# Fitting a nanobody to KhpA

How can a binder grip a surface where several residues have no side chain to offer? This site on KhpA, an RNA-binding protein from Alicyclobacillus, mixes glycines and hydrophobic residues with charges of both signs. A nanobody has to approach exposed backbone closely while compensating any charged groups that it shields from water.

Target sequence: MEKLIRFLVEAIVDYPQDIQIDAHTIDGGSVTYRLYVHPDDVGKVIGRQGRIVKSLRQILAASAHRQGLRVQLEIEAKR

Starting nanobody: EVQLVESGGGVVQPGGSLRLSCVASRIDVDLNPMAWYRQTPGNQRDWLATIVYGSRTFYADSVKGRFTVSRDNAKNTVYLQMNSLRPEDTALYYCRDLWNKYWGQGTLVTVSS

Predicted structure:
């Protein structure tokens, strides 16, 4: 899952070197991924009307479902 | 084309408060990710706060707890409420449309005894 998130986000952002992904595994096959991006890239990752982050979540949910996992994606601005 | 007009800057004593406004045209502030930056002479513009669709907000550590970004969609305006101001908050403050990458002209805030 982390490689997929990085692959998708690298295609979107201006500062791929600032991408940081933290995974937190929760019991019951749930994982929360915390995606940190450059502050100037937060707008690109979220998108107008939240459409970019919604699409990212849909792609990740489909991949996670095939693996029997539930995933959440949280966006953060890197300091 | 997009226009962003900041206002509300001025001179305030340490510990004081100011509310900055950014009136936008040709975009909708409720749909586009919008942000506040500031700049001191000789330095790059520093990111302060972002508000995105759904009203989720993000803050730089230096201003978290003191500054609040918000918007009024009916007035197409983004606000920055600045509390507990310090001399180091003296800067030119800019509004930015992060989707279209437009900047406003800036409004000056001076925090001085």
């Amino acid at each position: 899952m982390e490689k997929l998130i990085r692959f998708l986000v690298e295609a979107i952002v201006d500062y791929p070197q600032d991408i940081q992904i933290d995974a937190h595994t929760i019991d019951g096959g749930s994982v929360t991924y915390r995606l940190y991006v450059h502050p100037d890239d937060v707008g690109k990752v979220i998108g107008r009307q939240g459409r970019i982050v919604k699409s990212l979540r849909q792609i990740l949910a489909a991949s996670a479902h095939r693996q029997g996992l539930r995933v959440q994606l949280e966006i953060e601005a890197k300091r | 084309e997009v226009q962003l007009v900041e206002s509300g800057g001025g001179v305030v004593q340490p510990g004081g408060s100011l509310r900055l406004s950014c009136v936008a045209s040709r975009i909708d502030v409720d749909l586009n990710p919008m942000a506040w930056y500031r700049q001191t002479p000789g330095n790059q513009r520093d990111w302060l706060a972002t508000i995105v669709y759904g009203s989720r907000t993000f803050y730089a550590d230096s201003v978290k707890g003191r500054f609040t970004v918000s918007r009024d969609n009916a007035k197409n305006t983004v606000y920055l409420q600045m509390n507990s101001l310090r001399p180091e908050d003296t800067a030119l403050y800019y509004c930015r449309d992060l989707w279209n990458k437009y900047w406003g002209q800036g409004t000056l805030v001076t925090v001085s005894s």

Residues are numbered sequentially along each chain, without an antibody numbering scheme. All structures and changes in binding described here are computed rather than measured.

## 1. Leu31→Ser and Asn32→Asp

What happens when the binder's CDR1 loop takes both Leu31→Ser and Asn32→Asp?

Prediction: The mutant is expected to be a stronger binder, and it becomes the best design so far. Ser31 gives up leucine's packing against the target's loop residues Arg48 and Gln49 but keeps the backbone hydrogen bond to Gln49. Asp32 turns a hydrogen bond with Arg48 into a salt bridge, and binder Pro33 gains contact with target Gly47. Charge pairing plausibly helps, although this mutant cannot separate the two substitutions.

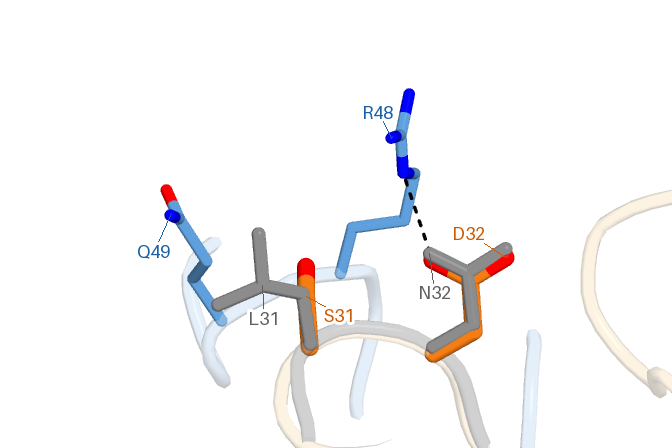
Leu31→Ser and Asn32→Asp beside Arg48 and Gln49, with old side chains in gray, new ones in orange and target residues in blue. Throughout, dashed lines are the polar contacts of just the one model drawn; a bond that most other predictions lack is treated as absent in the text.

## 2. Phe58→Arg and Lys101→Ile

How does the binder respond to Phe58→Arg in CDR2 together with Lys101→Ile in CDR3?

Prediction: A much weaker binder is expected, so neither is kept. Phe58 lies against target Val42, Glu76 and Ala77, while Lys101 pairs with target Asp14 and sits near the like charge of Lys44. The mutant has no reliable modelled position on the target. Putting a charge on a largely nonpolar patch may be costly, but either substitution could be responsible.

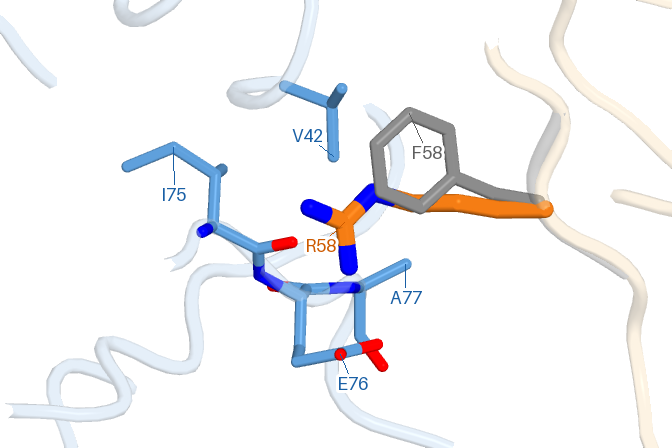
Phe58→Arg, overlaid on the earlier design's pose, with target Val42, Ile75, Glu76 and Ala77.

## 3. Asp32→Ser and Tyr53→Phe

What follows from combining Asp32→Ser in CDR1 with Tyr53→Phe in CDR2?

Prediction: This mutant is expected to be a far weaker binder and is dropped. Serine cannot form aspartate's salt bridge with target Arg48, and phenylalanine removes the hydroxyl from a ring that rests on target Gln49 and Gly50. The new complex is too uncertain to show which change matters.

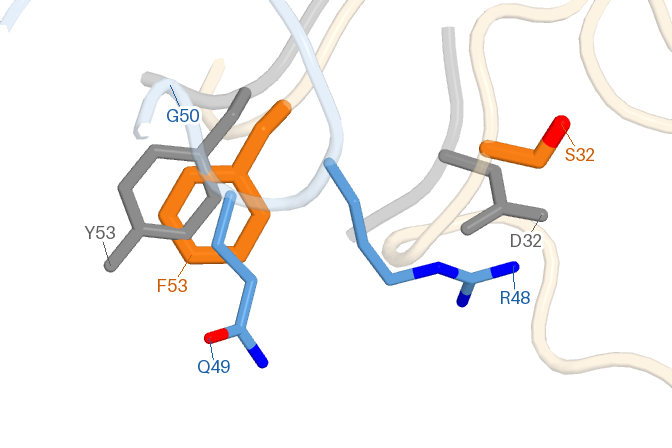
Asp32→Ser and Tyr53→Phe with target Arg48, Gln49 and Gly50.

## 4. Asn100→Glu

What does a negative charge in CDR3, introduced by Asn100→Glu, do?

Prediction: A stronger binder is expected, and Glu100 is carried forward. Asn100 has no lasting contact with the target, whereas the longer glutamate lies against target Arg48 and forms a salt bridge. Arginine's broad guanidinium group can engage several carboxylates, which probably lets CDR1 and CDR3 share it.

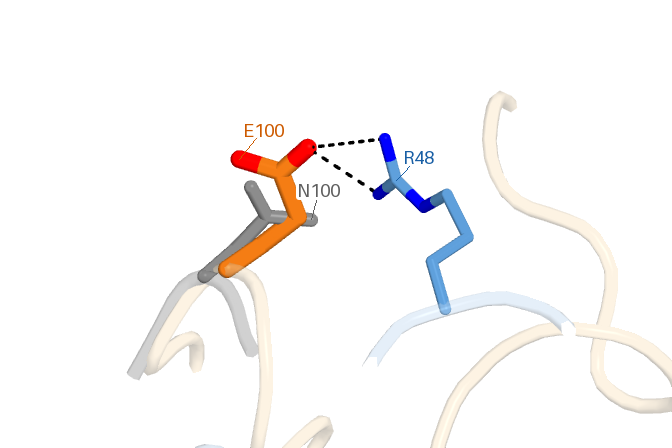
Asn100→Glu beside target Arg48.

## 5. Val52→Ile

Does the extra carbon of Val52→Ile in CDR2 matter?

Prediction: The mutant is expected to be a much weaker binder, so valine stays. Both side chains touch Ile46 on a target helix, but with isoleucine, binder Phe58 loses its contact with target Val42. The added bulk may disturb neighbouring packing in this particular design, though that hardly explains so large an effect.

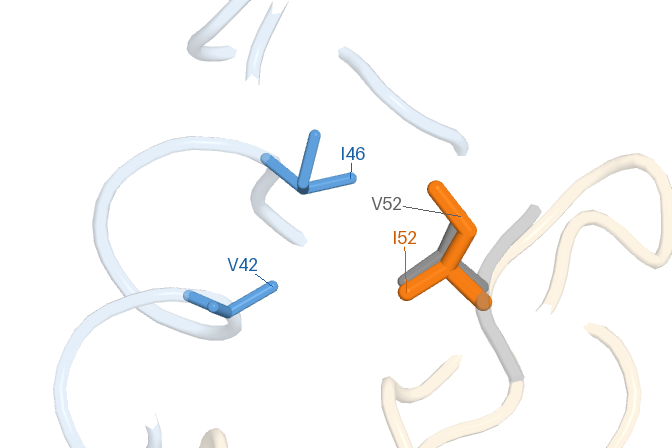
Val52→Ile with target Val42 and Ile46.

## 6. Trp99→Gln

How does Trp99→Gln, exchanging a CDR3 ring system for an amide, fare?

Prediction: It is expected to give a weaker binder, and tryptophan is retained. Trp99 spans target Gly47, Arg48 and Ile52, while glutamine reaches only Arg48. A broad, flat ring probably covers glycine backbone and nearby hydrocarbon in a way that a narrow polar chain cannot.

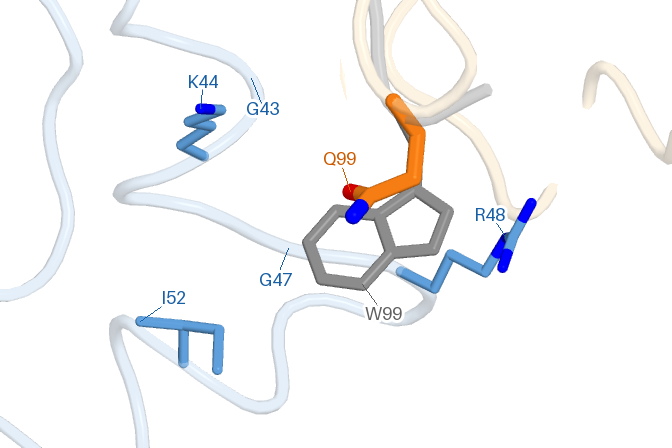
Trp99→Gln with target Gly43, Lys44, Gly47, Arg48 and Ile52.

## 7. Asp32→Gln

What is the effect of Asp32→Gln in CDR1?

Prediction: A far weaker binder is expected, and Asp32 remains. Aspartate sits against target Arg48 and pairs with its charge. Glutamine is neutral and longer, so it may sacrifice both attraction and fit. That inference rests on chemistry, since no dependable bound arrangement emerges for the mutant.

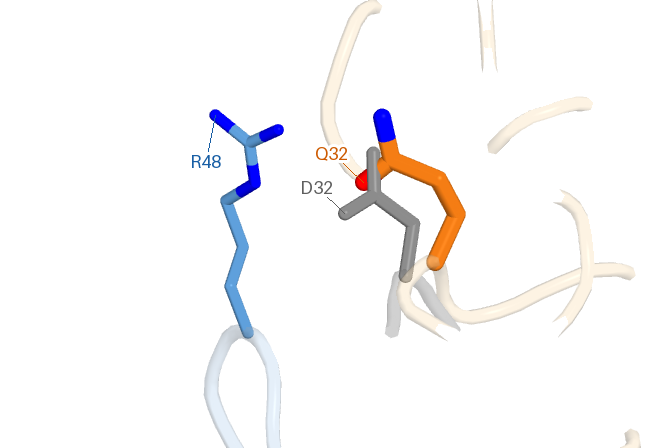
Asp32→Gln beside target Arg48.

## 8. Tyr53→Phe

What does Tyr53→Phe in CDR2 do on its own?

Prediction: The mutant is expected to be a comparable binder, and tyrosine stays. Either ring rests on target Gln49 and Gly50, so the hydroxyl seems dispensable. This points to Asp32→Ser as the likelier cause of mutant 3's decline, although that mutant lacks Glu100.

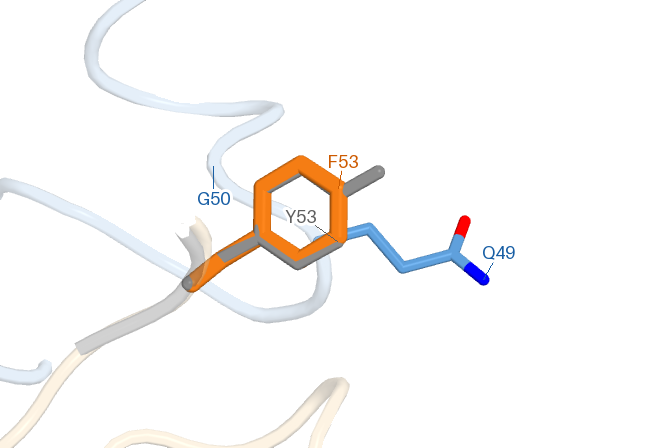
Tyr53→Phe with target Gln49 and Gly50.

## 9. Pro33→His

How does the binder take Pro33→His in CDR1?

Prediction: It is expected to become a much weaker binder, so proline is kept. Pro33 sits against target Gly43, where the absence of a side chain allows a close approach to the helix. Histidine may be too bulky there, and it also releases proline's restraint on the loop. The mutant cannot be placed firmly enough to test either idea.

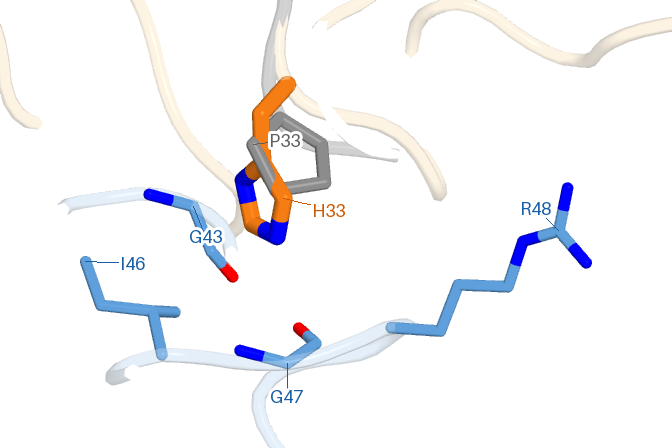
Pro33→His with target Gly43, Ile46, Gly47 and Arg48.

## 10. Ser31→Lys

What comes of Ser31→Lys, which puts a long, positive side chain in CDR1?

Prediction: A weaker binder is expected, and the substitution is discarded. Lys31 preserves the backbone hydrogen bond with target Gln49 and adds packing against that residue. The contacts do not explain the decline, though restraining a flexible chain or bringing its charge toward target Arg48 could carry a cost.

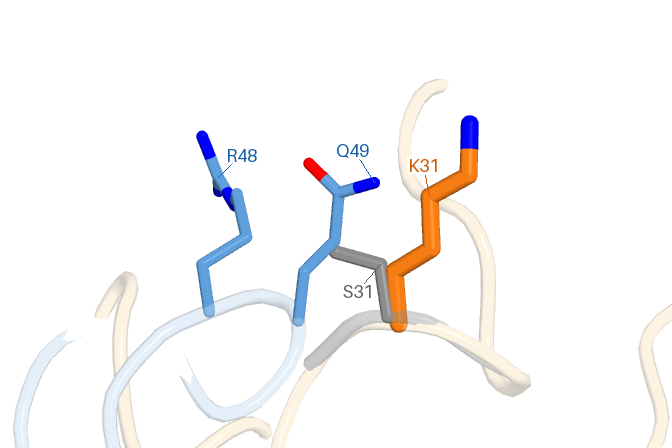
Ser31→Lys with target Arg48 and Gln49.

## 11. Ser31→Leu

What if Ser31→Leu restores the binder's starting residue?

Prediction: This mutant is also expected to be a weaker binder, leaving Ser31 in place. Like lysine, leucine keeps the backbone hydrogen bond and leans on target Gln49. Since both a charged and a neutral replacement lose ground, size is a plausible common cause. Serine appears useful in itself, beyond accompanying Asp32.

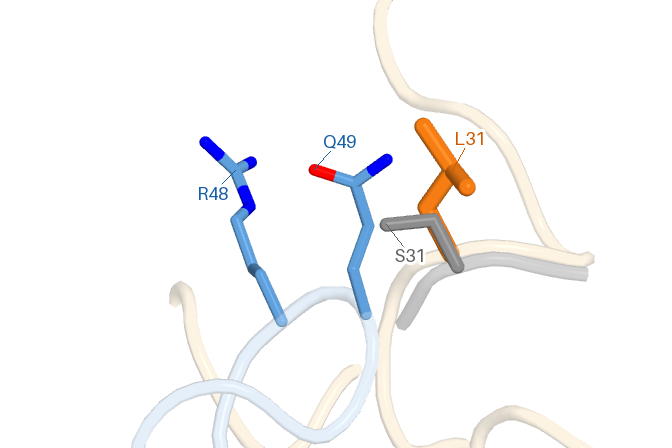
Ser31→Leu with target Arg48 and Gln49.

## 12. Thr50→Ala and Tyr53→Asp

How do Thr50→Ala and Tyr53→Asp act together in CDR2?

Prediction: The pair is expected to make a far weaker binder and is not adopted. Thr50 only grazes target Val42, while Tyr53 covers target Gln49 and Gly50. Replacing that ring with a short, strongly hydrated carboxylate is a plausible cause. However, the mutant's binding geometry is unresolved, and the alanine may contribute.

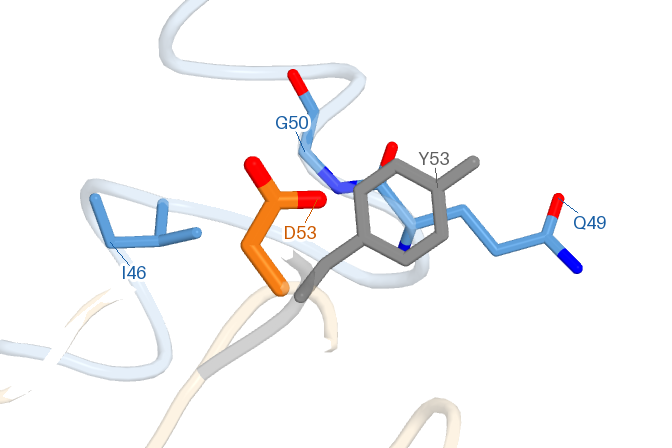
Tyr53→Asp with target Ile46, Gln49 and Gly50.

## 13. Lys101→Tyr

What happens when Lys101→Tyr removes a positive charge from CDR3?

Prediction: The mutant is expected to be about as strong a binder, so the best design so far is unchanged. Lysine forms a salt bridge with target Asp14 but lies near the positive target Lys44. Tyrosine loses both interactions and rests against Lys44 instead. The gains and losses may roughly cancel.

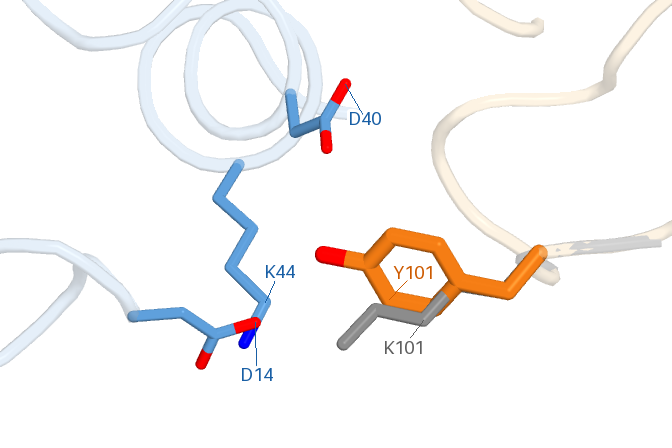
Lys101→Tyr with target Asp14, Asp40 and Lys44.

## 14. Gly54→Asn

Does adding a side chain to CDR2 through Gly54→Asn change anything?

Prediction: A stronger binder is expected, and this becomes the best design so far. Neither residue holds a persistent contact with the target. Nearby, however, binder Tyr53 gains packing against target Ile46 and Lys54, and binder Phe58 also reaches Ile46. Asparagine allows fewer backbone conformations than glycine and may settle the loop in a shape that presents these rings better.

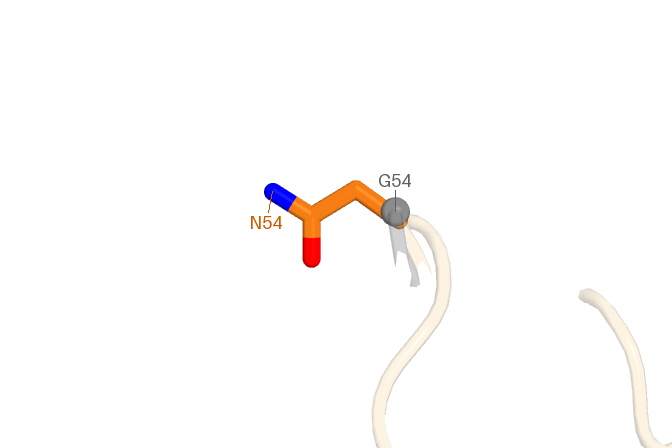
Gly54→Asn, with no target residue near enough to be drawn.

## 15. Lys101→Asn

How does a short, neutral residue fare in CDR3 with Lys101→Asn?

Prediction: The mutant is expected to be a stronger binder, and Asn101 is carried forward. Asparagine has no stable target contact, so both the bridge to target Asp14 and the repulsion from target Lys44 disappear. Binder Glu100 loses its packing against target Arg48 but keeps the salt bridge. Relief of repulsion may help, yet tyrosine removes the same charge without a gain, so the contacts leave the result partly unexplained.

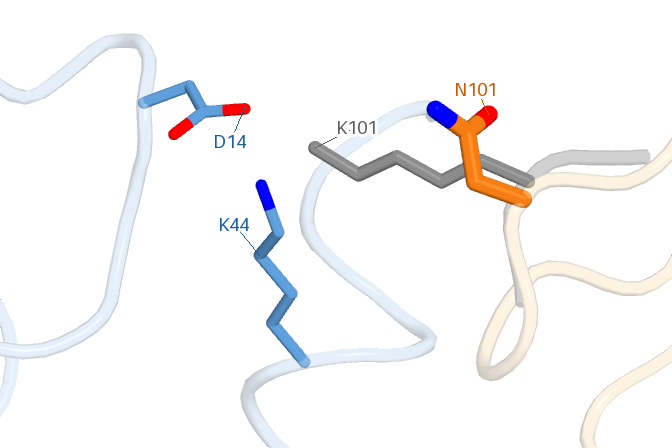
Lys101→Asn with target Asp14 and Lys44.

## 16. Asp28→Thr and Val52→Ile

What results from Asp28→Thr in CDR1 combined with Val52→Ile in CDR2?

Prediction: A binder of similar strength is expected, and neither substitution is kept. Binder position 28 makes no sustained target contact either way. Ile52 still meets target Ile46, while binder Phe58 loses touch with it. The contrast with mutant 5 could reflect compensation by Thr28 or the substitutions adopted in between.

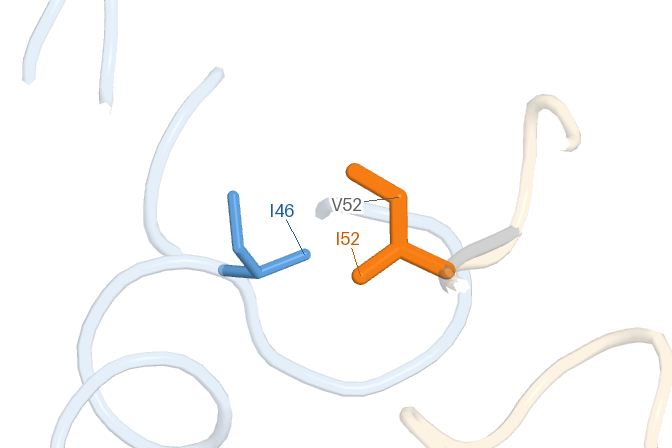
Val52→Ile beside target Ile46.

## 17. Asp32→Asn

What if Asp32→Asn returns this CDR1 position to its starting amide?

Prediction: The mutant is expected to be a weaker binder, so aspartate stays. The salt bridge with target Arg48 gives way to a hydrogen bond and packing, and binder Trp99 gains contact with target Lys44. Because asparagine and aspartate are nearly the same size, the comparison suggests that the charge itself matters.

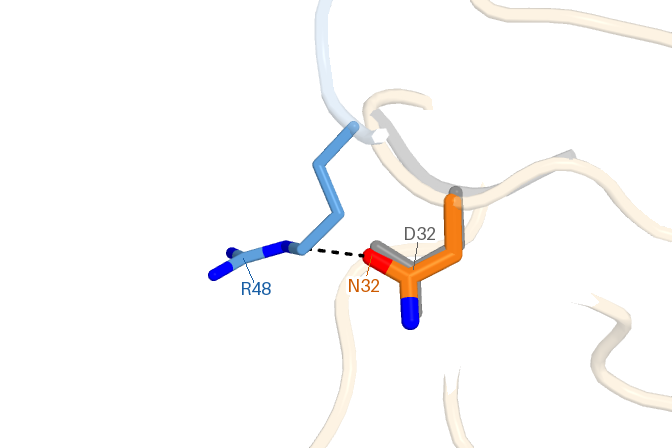
Asp32→Asn beside target Arg48.

## 18. Val52→Ile

How does Val52→Ile alone affect the best design so far?

Prediction: An essentially equivalent binder is expected, and valine is retained. Position 52 again keeps its contact with target Ile46 while binder Phe58 loses its own. Thr28 is therefore unnecessary for tolerating isoleucine. The difference from mutant 5 presumably comes from binder Asn54, Asn101 or both, showing how a substitution's effect can depend on the surrounding sequence.

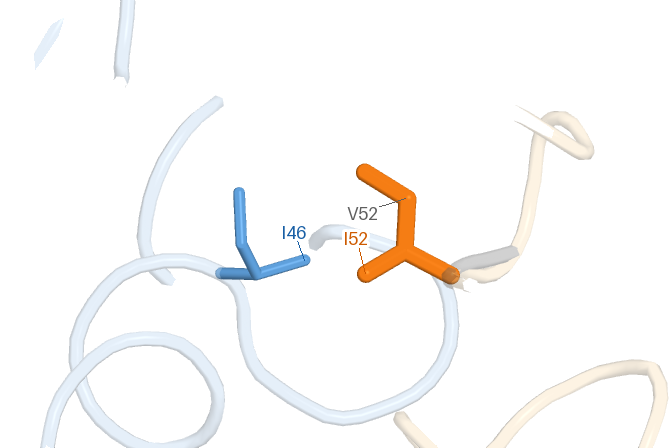
Val52→Ile with target Ile46.

## What this target asks of a binder

The best design overall is mutant 15, which carries Leu31→Ser, Asn32→Asp, Gly54→Asn, Asn100→Glu and Lys101→Asn. It is expected to be a much stronger binder than the starting nanobody, and its interface is modelled with confidence.

Final sequence: EVQLVESGGGVVQPGGSLRLSCVASRIDVDSDPMAWYRQTPGNQRDWLATIVYNSRTFYADSVKGRFTVSRDNAKNTVYLQMNSLRPEDTALYYCRDLWENYWGQGTLVTVSS

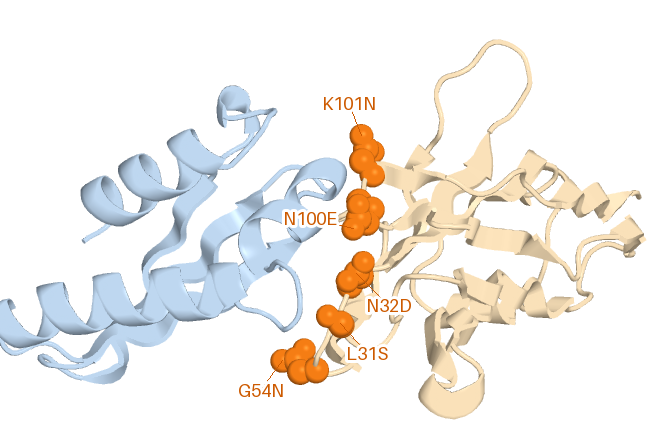
The final complex, with the target in pale blue, the binder in pale orange and side chains that differ from the start as orange spheres.

The predictions favor acidic partners for target Arg48, supplied by binder Asp32 and Glu100. Alongside them, they favor a small serine at binder position 31, whose backbone bonds to target Gln49.

Over the target's glycine-rich stretch, they favor rings: compact Pro33 on Gly43 and Gly47, broad Trp99 across Gly47, Arg48 and Ile52, and tyrosine or phenylalanine at position 53 over Gln49 and Gly50. Binder Val52 and Phe58 cover the hydrophobic surface around target Ile46. Asparagine is preferred at binder positions 54 and 101, apparently for indirect reasons.

Other modelled contacts are untested by substitution. Binder Tyr37 and Arg96 engage target Asp40, binder Arg56 pairs with target Glu76, and binder Trp47 and Leu98 add packing.

The predictions disfavor neutralizing binder Asp32, enlarging Ser31 or Pro33, and trading Trp99 for a smaller polar residue. Charged replacements for Tyr53 or Phe58 also look risky, although that evidence comes only from paired substitutions. Isoleucine at position 52 offers no predicted gain and, depending on the rest of the binder, can be very costly.